Engineer: The target is the double-stranded RNA-binding domain of ribonuclease 3 from Mycolicibacterium paratuberculosis: DWKTSLQELTAARGMGAPSYLVTSTGPDHDKEFTAVVVVADTEYGTGVGRSKKEAEQKAAAATWKALDV

The starting design is an 88-residue minibinder: MSEAERMAAEHALRNLMRQLEKLLRAYKSGELSEEELARKLEKLVKVARKASEFVPERFWEEAERIVREKGPEEAVKEIYRLAERELQ

Co-folded model of the target and the binder:
Amino acid sequence: DWKTSLQELTAARGMGAPSYLVTSTGPDHDKEFTAVVVVADTEYGTGVGRSKKEAEQKAAAATWKALDV
Amino acid sequence: MSEAERMAAEHALRNLMRQLEKLLRAYKSGELSEEELARKLEKLVKVARKASEFVPERFWEEAERIVREKGPEEAVKEIYRLAERELQ
């Protein structure tokens, strides 16, 4: 679970808890969602999915990978 | 490229521009030395590149070239303009 993994990573580094900004596009029966991770007013990774949960998990994964330098 | 993917790329570029502005302000106010600006700029670009799936690789290749080849204040300004052009 990438959202859980990201929460653990940011907590370990004292960065503050991640939050997610989610928007959608498309008709009600064929929506796509875009999510952005925000930590301490800084935006990090983005994700796209067919549900809010999928987009958030992808954004979390992108953020985790970018931070795991 | 879907509309959602385009929106994600635009968001990443606008976020990069906001972060570049913050760095430049901190440098011009004396909060950051030139060396600190260079280190933060390099990290910013590396993190942003890894965090962004939908921004074209040609953008990141040029941004990283600018970081390597220009002084850090000039690099911040040039990468800002590069992102601005990419959004147009």

Where do they meet?

Analyst: Binder helix 1 lies across the target's strands, contacting Thr25, Glu32, Thr34, Val36, Glu43 and Val48. Helix 2 and the following loop reach target Tyr44, Val48, Ala66 and Val69. The structures, and every verdict on whether an edit helps, hurts or leaves binding alone, are computed rather than measured. Each mutant is built on and compared with the reference, the best design so far.

Engineer: What does N15K do?

Analyst: It is predicted to destabilize the complex greatly. Asn15, in binder helix 1, rests against target Glu43 and hydrogen-bonds to its backbone. With lysine, no reliable binding arrangement emerges. A short amide probably suits that backbone better than a long, charged chain.

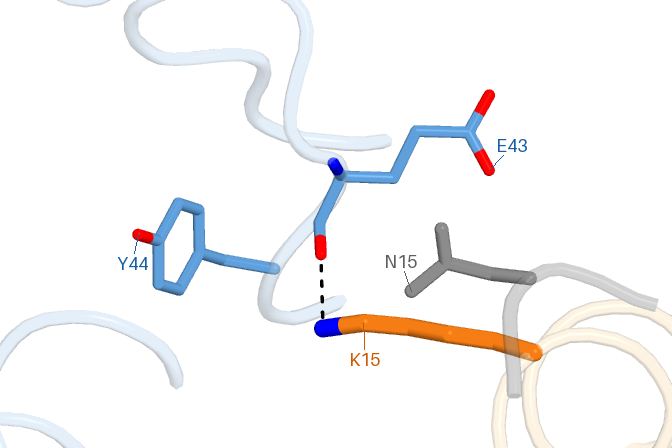
N15K is shown near target Glu43 and Tyr44, with the old side chain gray, the new one orange and target residues blue. Throughout, dashed lines are the polar contacts of just the one model drawn; the discussion ignores those that don't recur across predictions.

Engineer: And E3A+Q19S?

Analyst: Predicted binding is reduced. In helix 1, binder Glu3 leans on target Thr25, while Gln19 only grazes target Thr42. Shorter side chains may give up those contacts, but the mutant's placement is uncertain and neither edit is isolated.

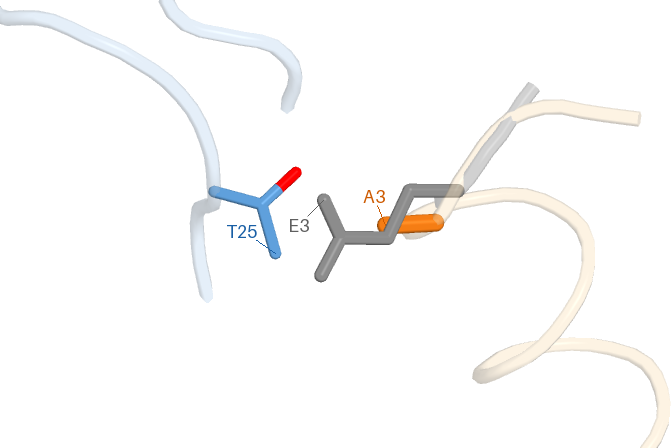
E3A is shown beside target Thr25.

Engineer: How about H11L+N15R?

Analyst: Predicted binding falls sharply, with no dependable pose. Binder His11, also in helix 1, touches target Val36 and hydrogen-bonds to Glu43. Leucine cannot make that bond, and arginine may be too long to replace binder Asn15.

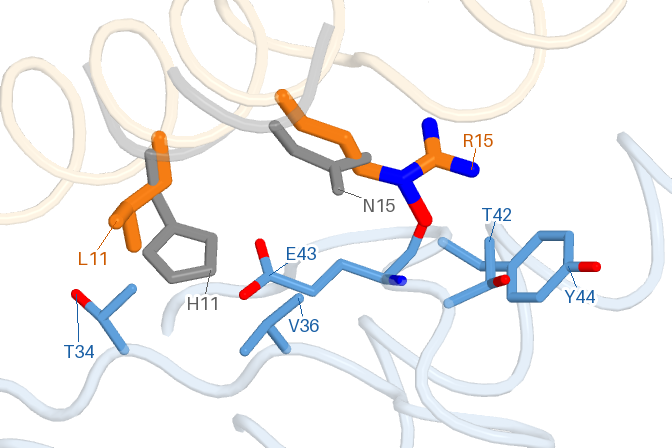
H11L+N15R is shown with target Thr34, Val36, Thr42, Glu43 and Tyr44.

Engineer: What happens with S2R+H11N?

Analyst: The pair is predicted to destabilize the complex strongly. Ser2, in the binder's opening loop, hydrogen-bonds to target Glu32. Arginine may fit poorly there, or Asn11 may fall short of target Glu43; the modelled geometry is too uncertain to say.

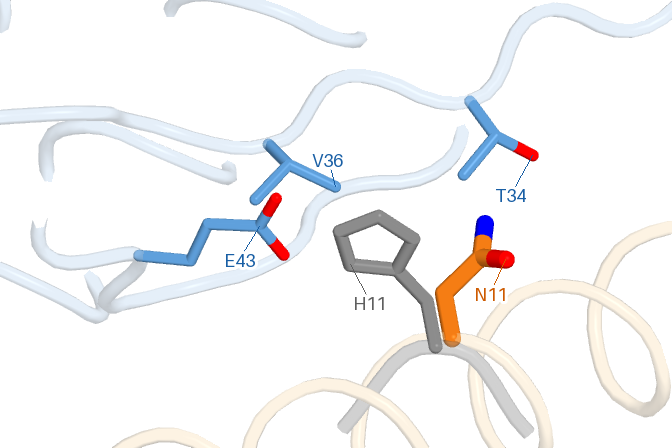
H11N is shown with target Thr34, Val36 and Glu43.

Engineer: How does E3Q+A51V fare?

Analyst: Predicted binding is reduced. Ala51, in binder helix 2, lightly contacts target Tyr44, Gly45, Thr46, Ala62 and Ala66, and a branched valine might crowd that space. E3Q removes a charge beside target Thr25. The mutant's position is unclear, and either edit could be responsible.

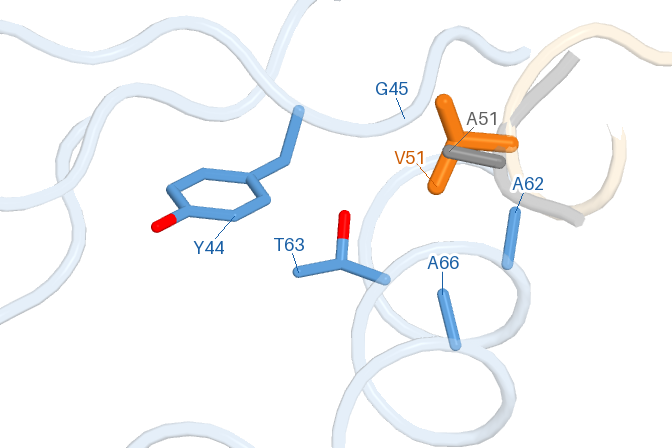
A51V is shown among target Tyr44, Gly45, Ala62, Thr63 and Ala66.

Engineer: And H11N+S29A?

Analyst: Predicted binding is greatly reduced, without a settled pose. Binder Ser29, further along helix 1, makes no lasting contact with the target, so suspicion falls on H11N, shared with the earlier mutant though not tested alone.

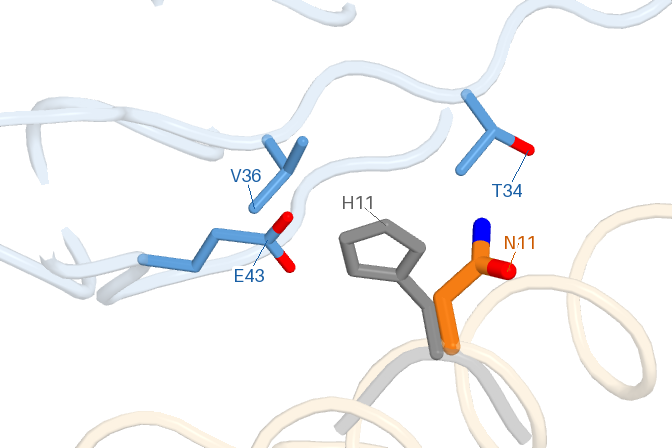
H11N appears beside target Thr34, Val36 and Glu43.

Engineer: What about A8G+R18L?

Analyst: A large destabilization is predicted, and the binder cannot be placed reliably. In helix 1, Ala8 brushes target Thr34, Thr46 and Val48, and Arg18 forms a salt bridge with target Glu43. Glycine tends to loosen helices and leucine removes the charge, so either could contribute.

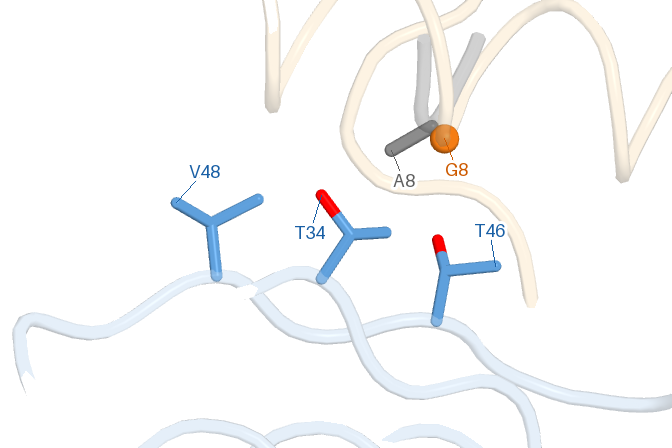
A8G is shown with target Thr34, Thr46 and Val48.

Engineer: And E3Q+A8G?

Analyst: This mutant is also predicted to destabilize the complex greatly, leaving its contacts unresolved. Binder Arg18 is intact here, which suggests that losing the small Ala8 methyl against the target's strands is costly. Still, E3Q beside target Thr25 may share the blame.

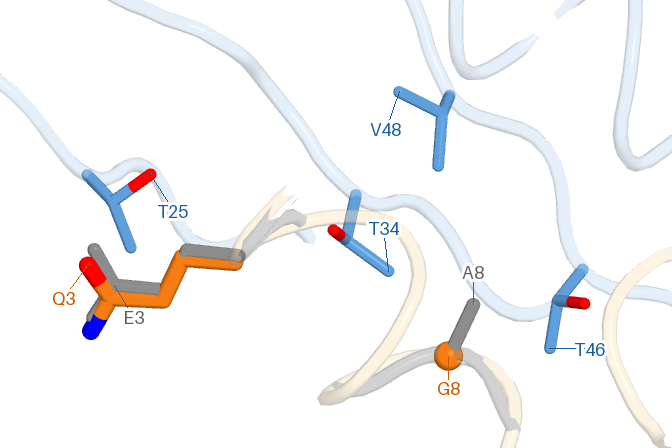
E3Q+A8G is shown with target Thr25, Thr34, Thr46 and Val48.

Engineer: What does H11R do?

Analyst: Predicted binding is improved, and this mutant becomes the reference. Binder Arg11 keeps the contact with target Val36 and replaces histidine's hydrogen bond to target Glu43 with a salt bridge. A long, positive side chain plausibly suits that carboxylate in a way leucine and asparagine cannot.

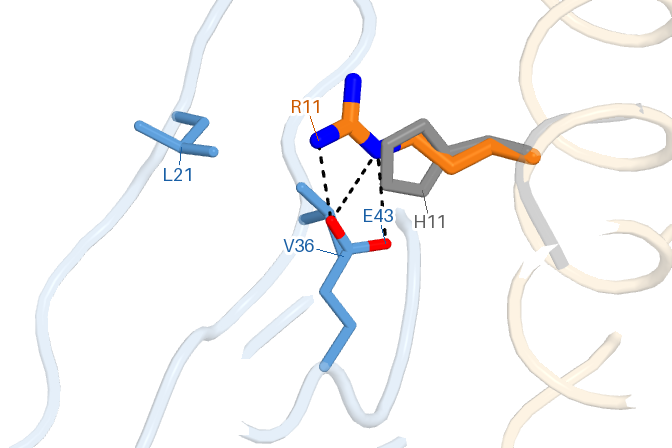
H11R is shown with target Leu21, Val36 and Glu43.

Engineer: How about R18L+F54E?

Analyst: It is predicted to destabilize the complex. Binder Leu18 loses the salt bridge to target Glu43. In the loop after helix 2, Glu54 touches target Val48 as Phe54 does and adds a hydrogen bond to target Thr46, while binder Val47 comes away from target Tyr44. The new bond apparently does not offset the losses.

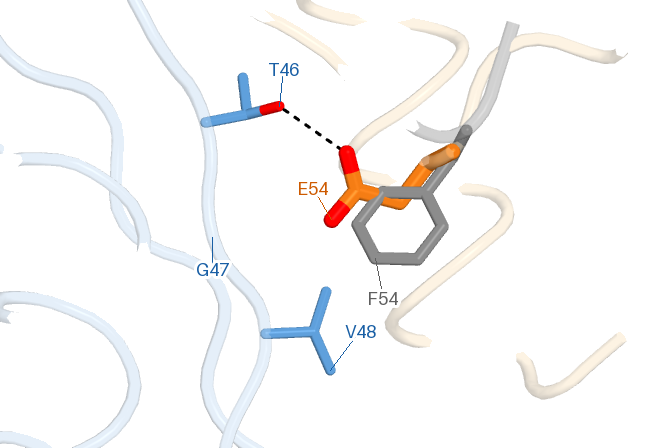
F54E is shown beside target Thr46, Gly47 and Val48.

Engineer: And Q19Y?

Analyst: Predicted binding drops steeply. Binder Gln19 only skims target Thr42 and Glu43, and the mutant has no trustworthy pose, so the contacts explain little. A bulky ring may not fit at this edge.

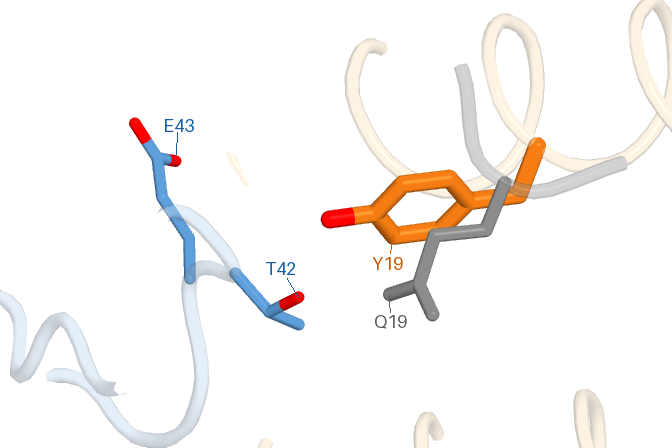
Q19Y is shown near target Thr42 and Glu43.

Engineer: What happens with K50A+E53Q?

Analyst: The pair is predicted to stabilize the complex, and both edits join the reference. In binder helix 2, Lys50 lies against target Ala66 and Val69, whereas Ala50 keeps only Ala66. In the following loop, Glu53 has no regular partner, but Gln53 hydrogen-bonds to the backbone of target Thr46, perhaps because an amide can donate a bond where a carboxylate cannot. Binder Lys43 also gains a hydrogen bond to the backbone of target Val69. The edits' shares cannot be separated.

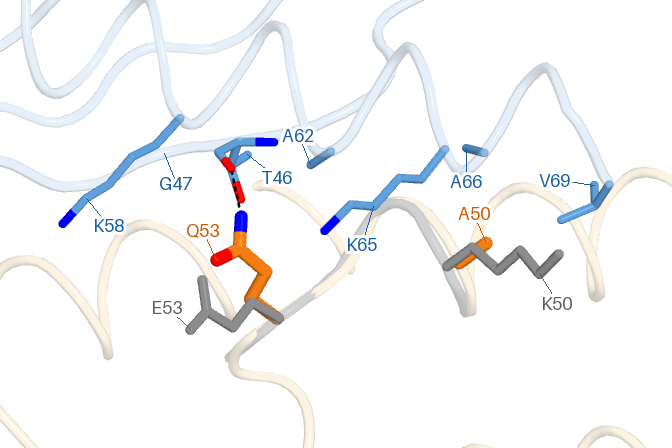
K50A+E53Q is shown with target Thr46, Gly47, Lys58, Ala62, Lys65, Ala66 and Val69.

Engineer: How does R11V+Q53E fare?

Analyst: Predicted binding is greatly reduced. Binder Val11 sits against target Val36 and Thr46 but loses the salt bridge to Glu43, and binder Glu53 gives up the bond to the backbone of target Thr46. Nonpolar contact seems a poor substitute for these polar links, although both go at once.

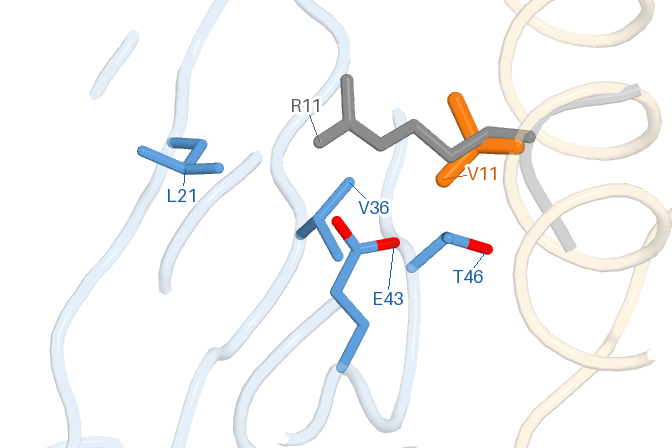
R11V is shown with target Leu21, Val36, Glu43 and Thr46.

Engineer: What about A12S+S29E?

Analyst: Predicted binding is improved, so both helix 1 edits enter the reference. Binder Ser12 just reaches target Thr46, where Ala12 has no consistent contact, and position 29 stays off the interface. Elsewhere, binder Ala51 gains a backbone-to-backbone hydrogen bond with target Thr46, while binder Val47 leaves target Tyr44. A small shift in seating may be the cause; the edited residues' own contacts hardly explain it.

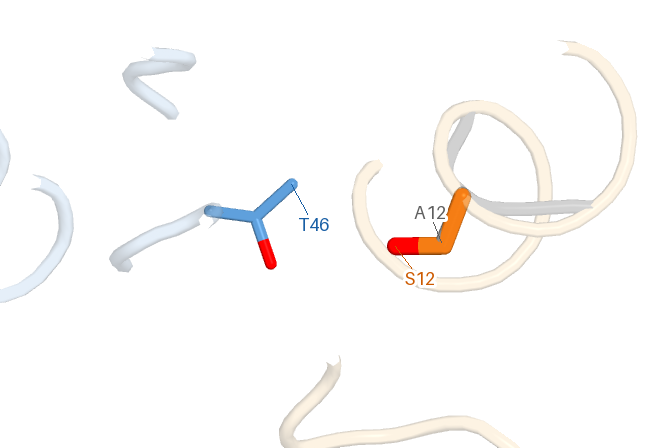
A12S is shown beside target Thr46.

Engineer: And S2H+R11E?

Analyst: A strong destabilization is predicted, with no clear placement of the binder. Glu11 puts a negative charge where Arg11 pairs with target Glu43, so repulsion is likely. Replacing binder Ser2 may also cost its hydrogen bond to target Glu32.

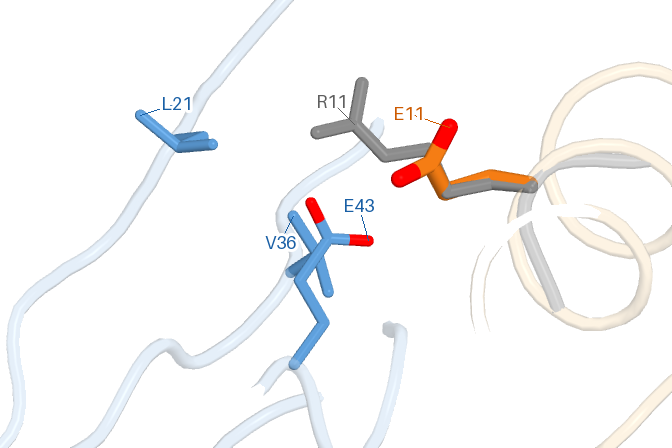
R11E is shown with target Leu21, Val36 and Glu43.

Engineer: What does E3L do?

Analyst: Predicted binding is essentially unchanged, and the reference keeps Glu3. Leucine rests on target Thr25 as glutamate does, suggesting that this contact needs no charge. Binder Val47 and Ala51 pick up contacts with target Tyr44, without evident benefit.

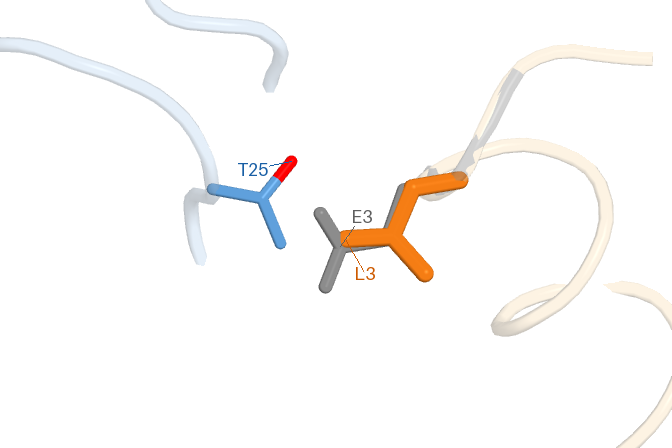
E3L is shown beside target Thr25.

Engineer: Which design is best overall?

Analyst: The one carrying H11R+A12S+S29E+K50A+E53Q. Its predicted binding is greatly improved over the start, and its interface is modelled with confidence: MSEAERMAAERSLRNLMRQLEKLLRAYKEGELSEEELARKLEKLVKVARAASQFVPERFWEEAERIVREKGPEEAVKEIYRLAERELQ

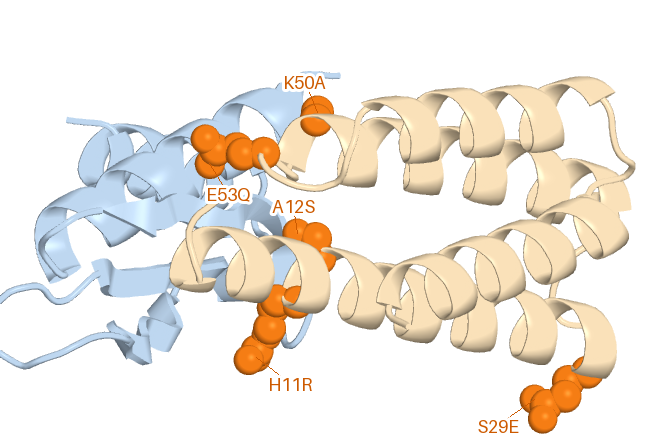
The final complex is shown with the target pale blue, the binder pale orange and the side chains that differ from the start as orange spheres.

Engineer: What does this target want from a binder?

Analyst: The predictions favor surrounding target Glu43 with partners from binder helix 1: arginines at 11 and 18 for salt bridges, and a short amide, Asn15, for its backbone. They also favor hydrogen bonds to the backbone of target Thr46, from binder Gln53 and the main chain of Ala51, and to that of target Val69, from binder Lys43.

Around these, the favored design keeps binder Ser2 bonded to target Glu32, and small alanines at 4, 8, 50 and 51. Binder Ala4, Glu5 and Phe54 cover target Val48, while binder Met7 and position 3, either glutamate or leucine, cover target Thr25.

The predictions argue most directly against lysine at binder position 15 and tyrosine at 19. Paired edits also caution against neutral or acidic replacements for Arg11, glycine at 8, leucine at 18, valine at 51 and larger residues at 2, though none of those is isolated.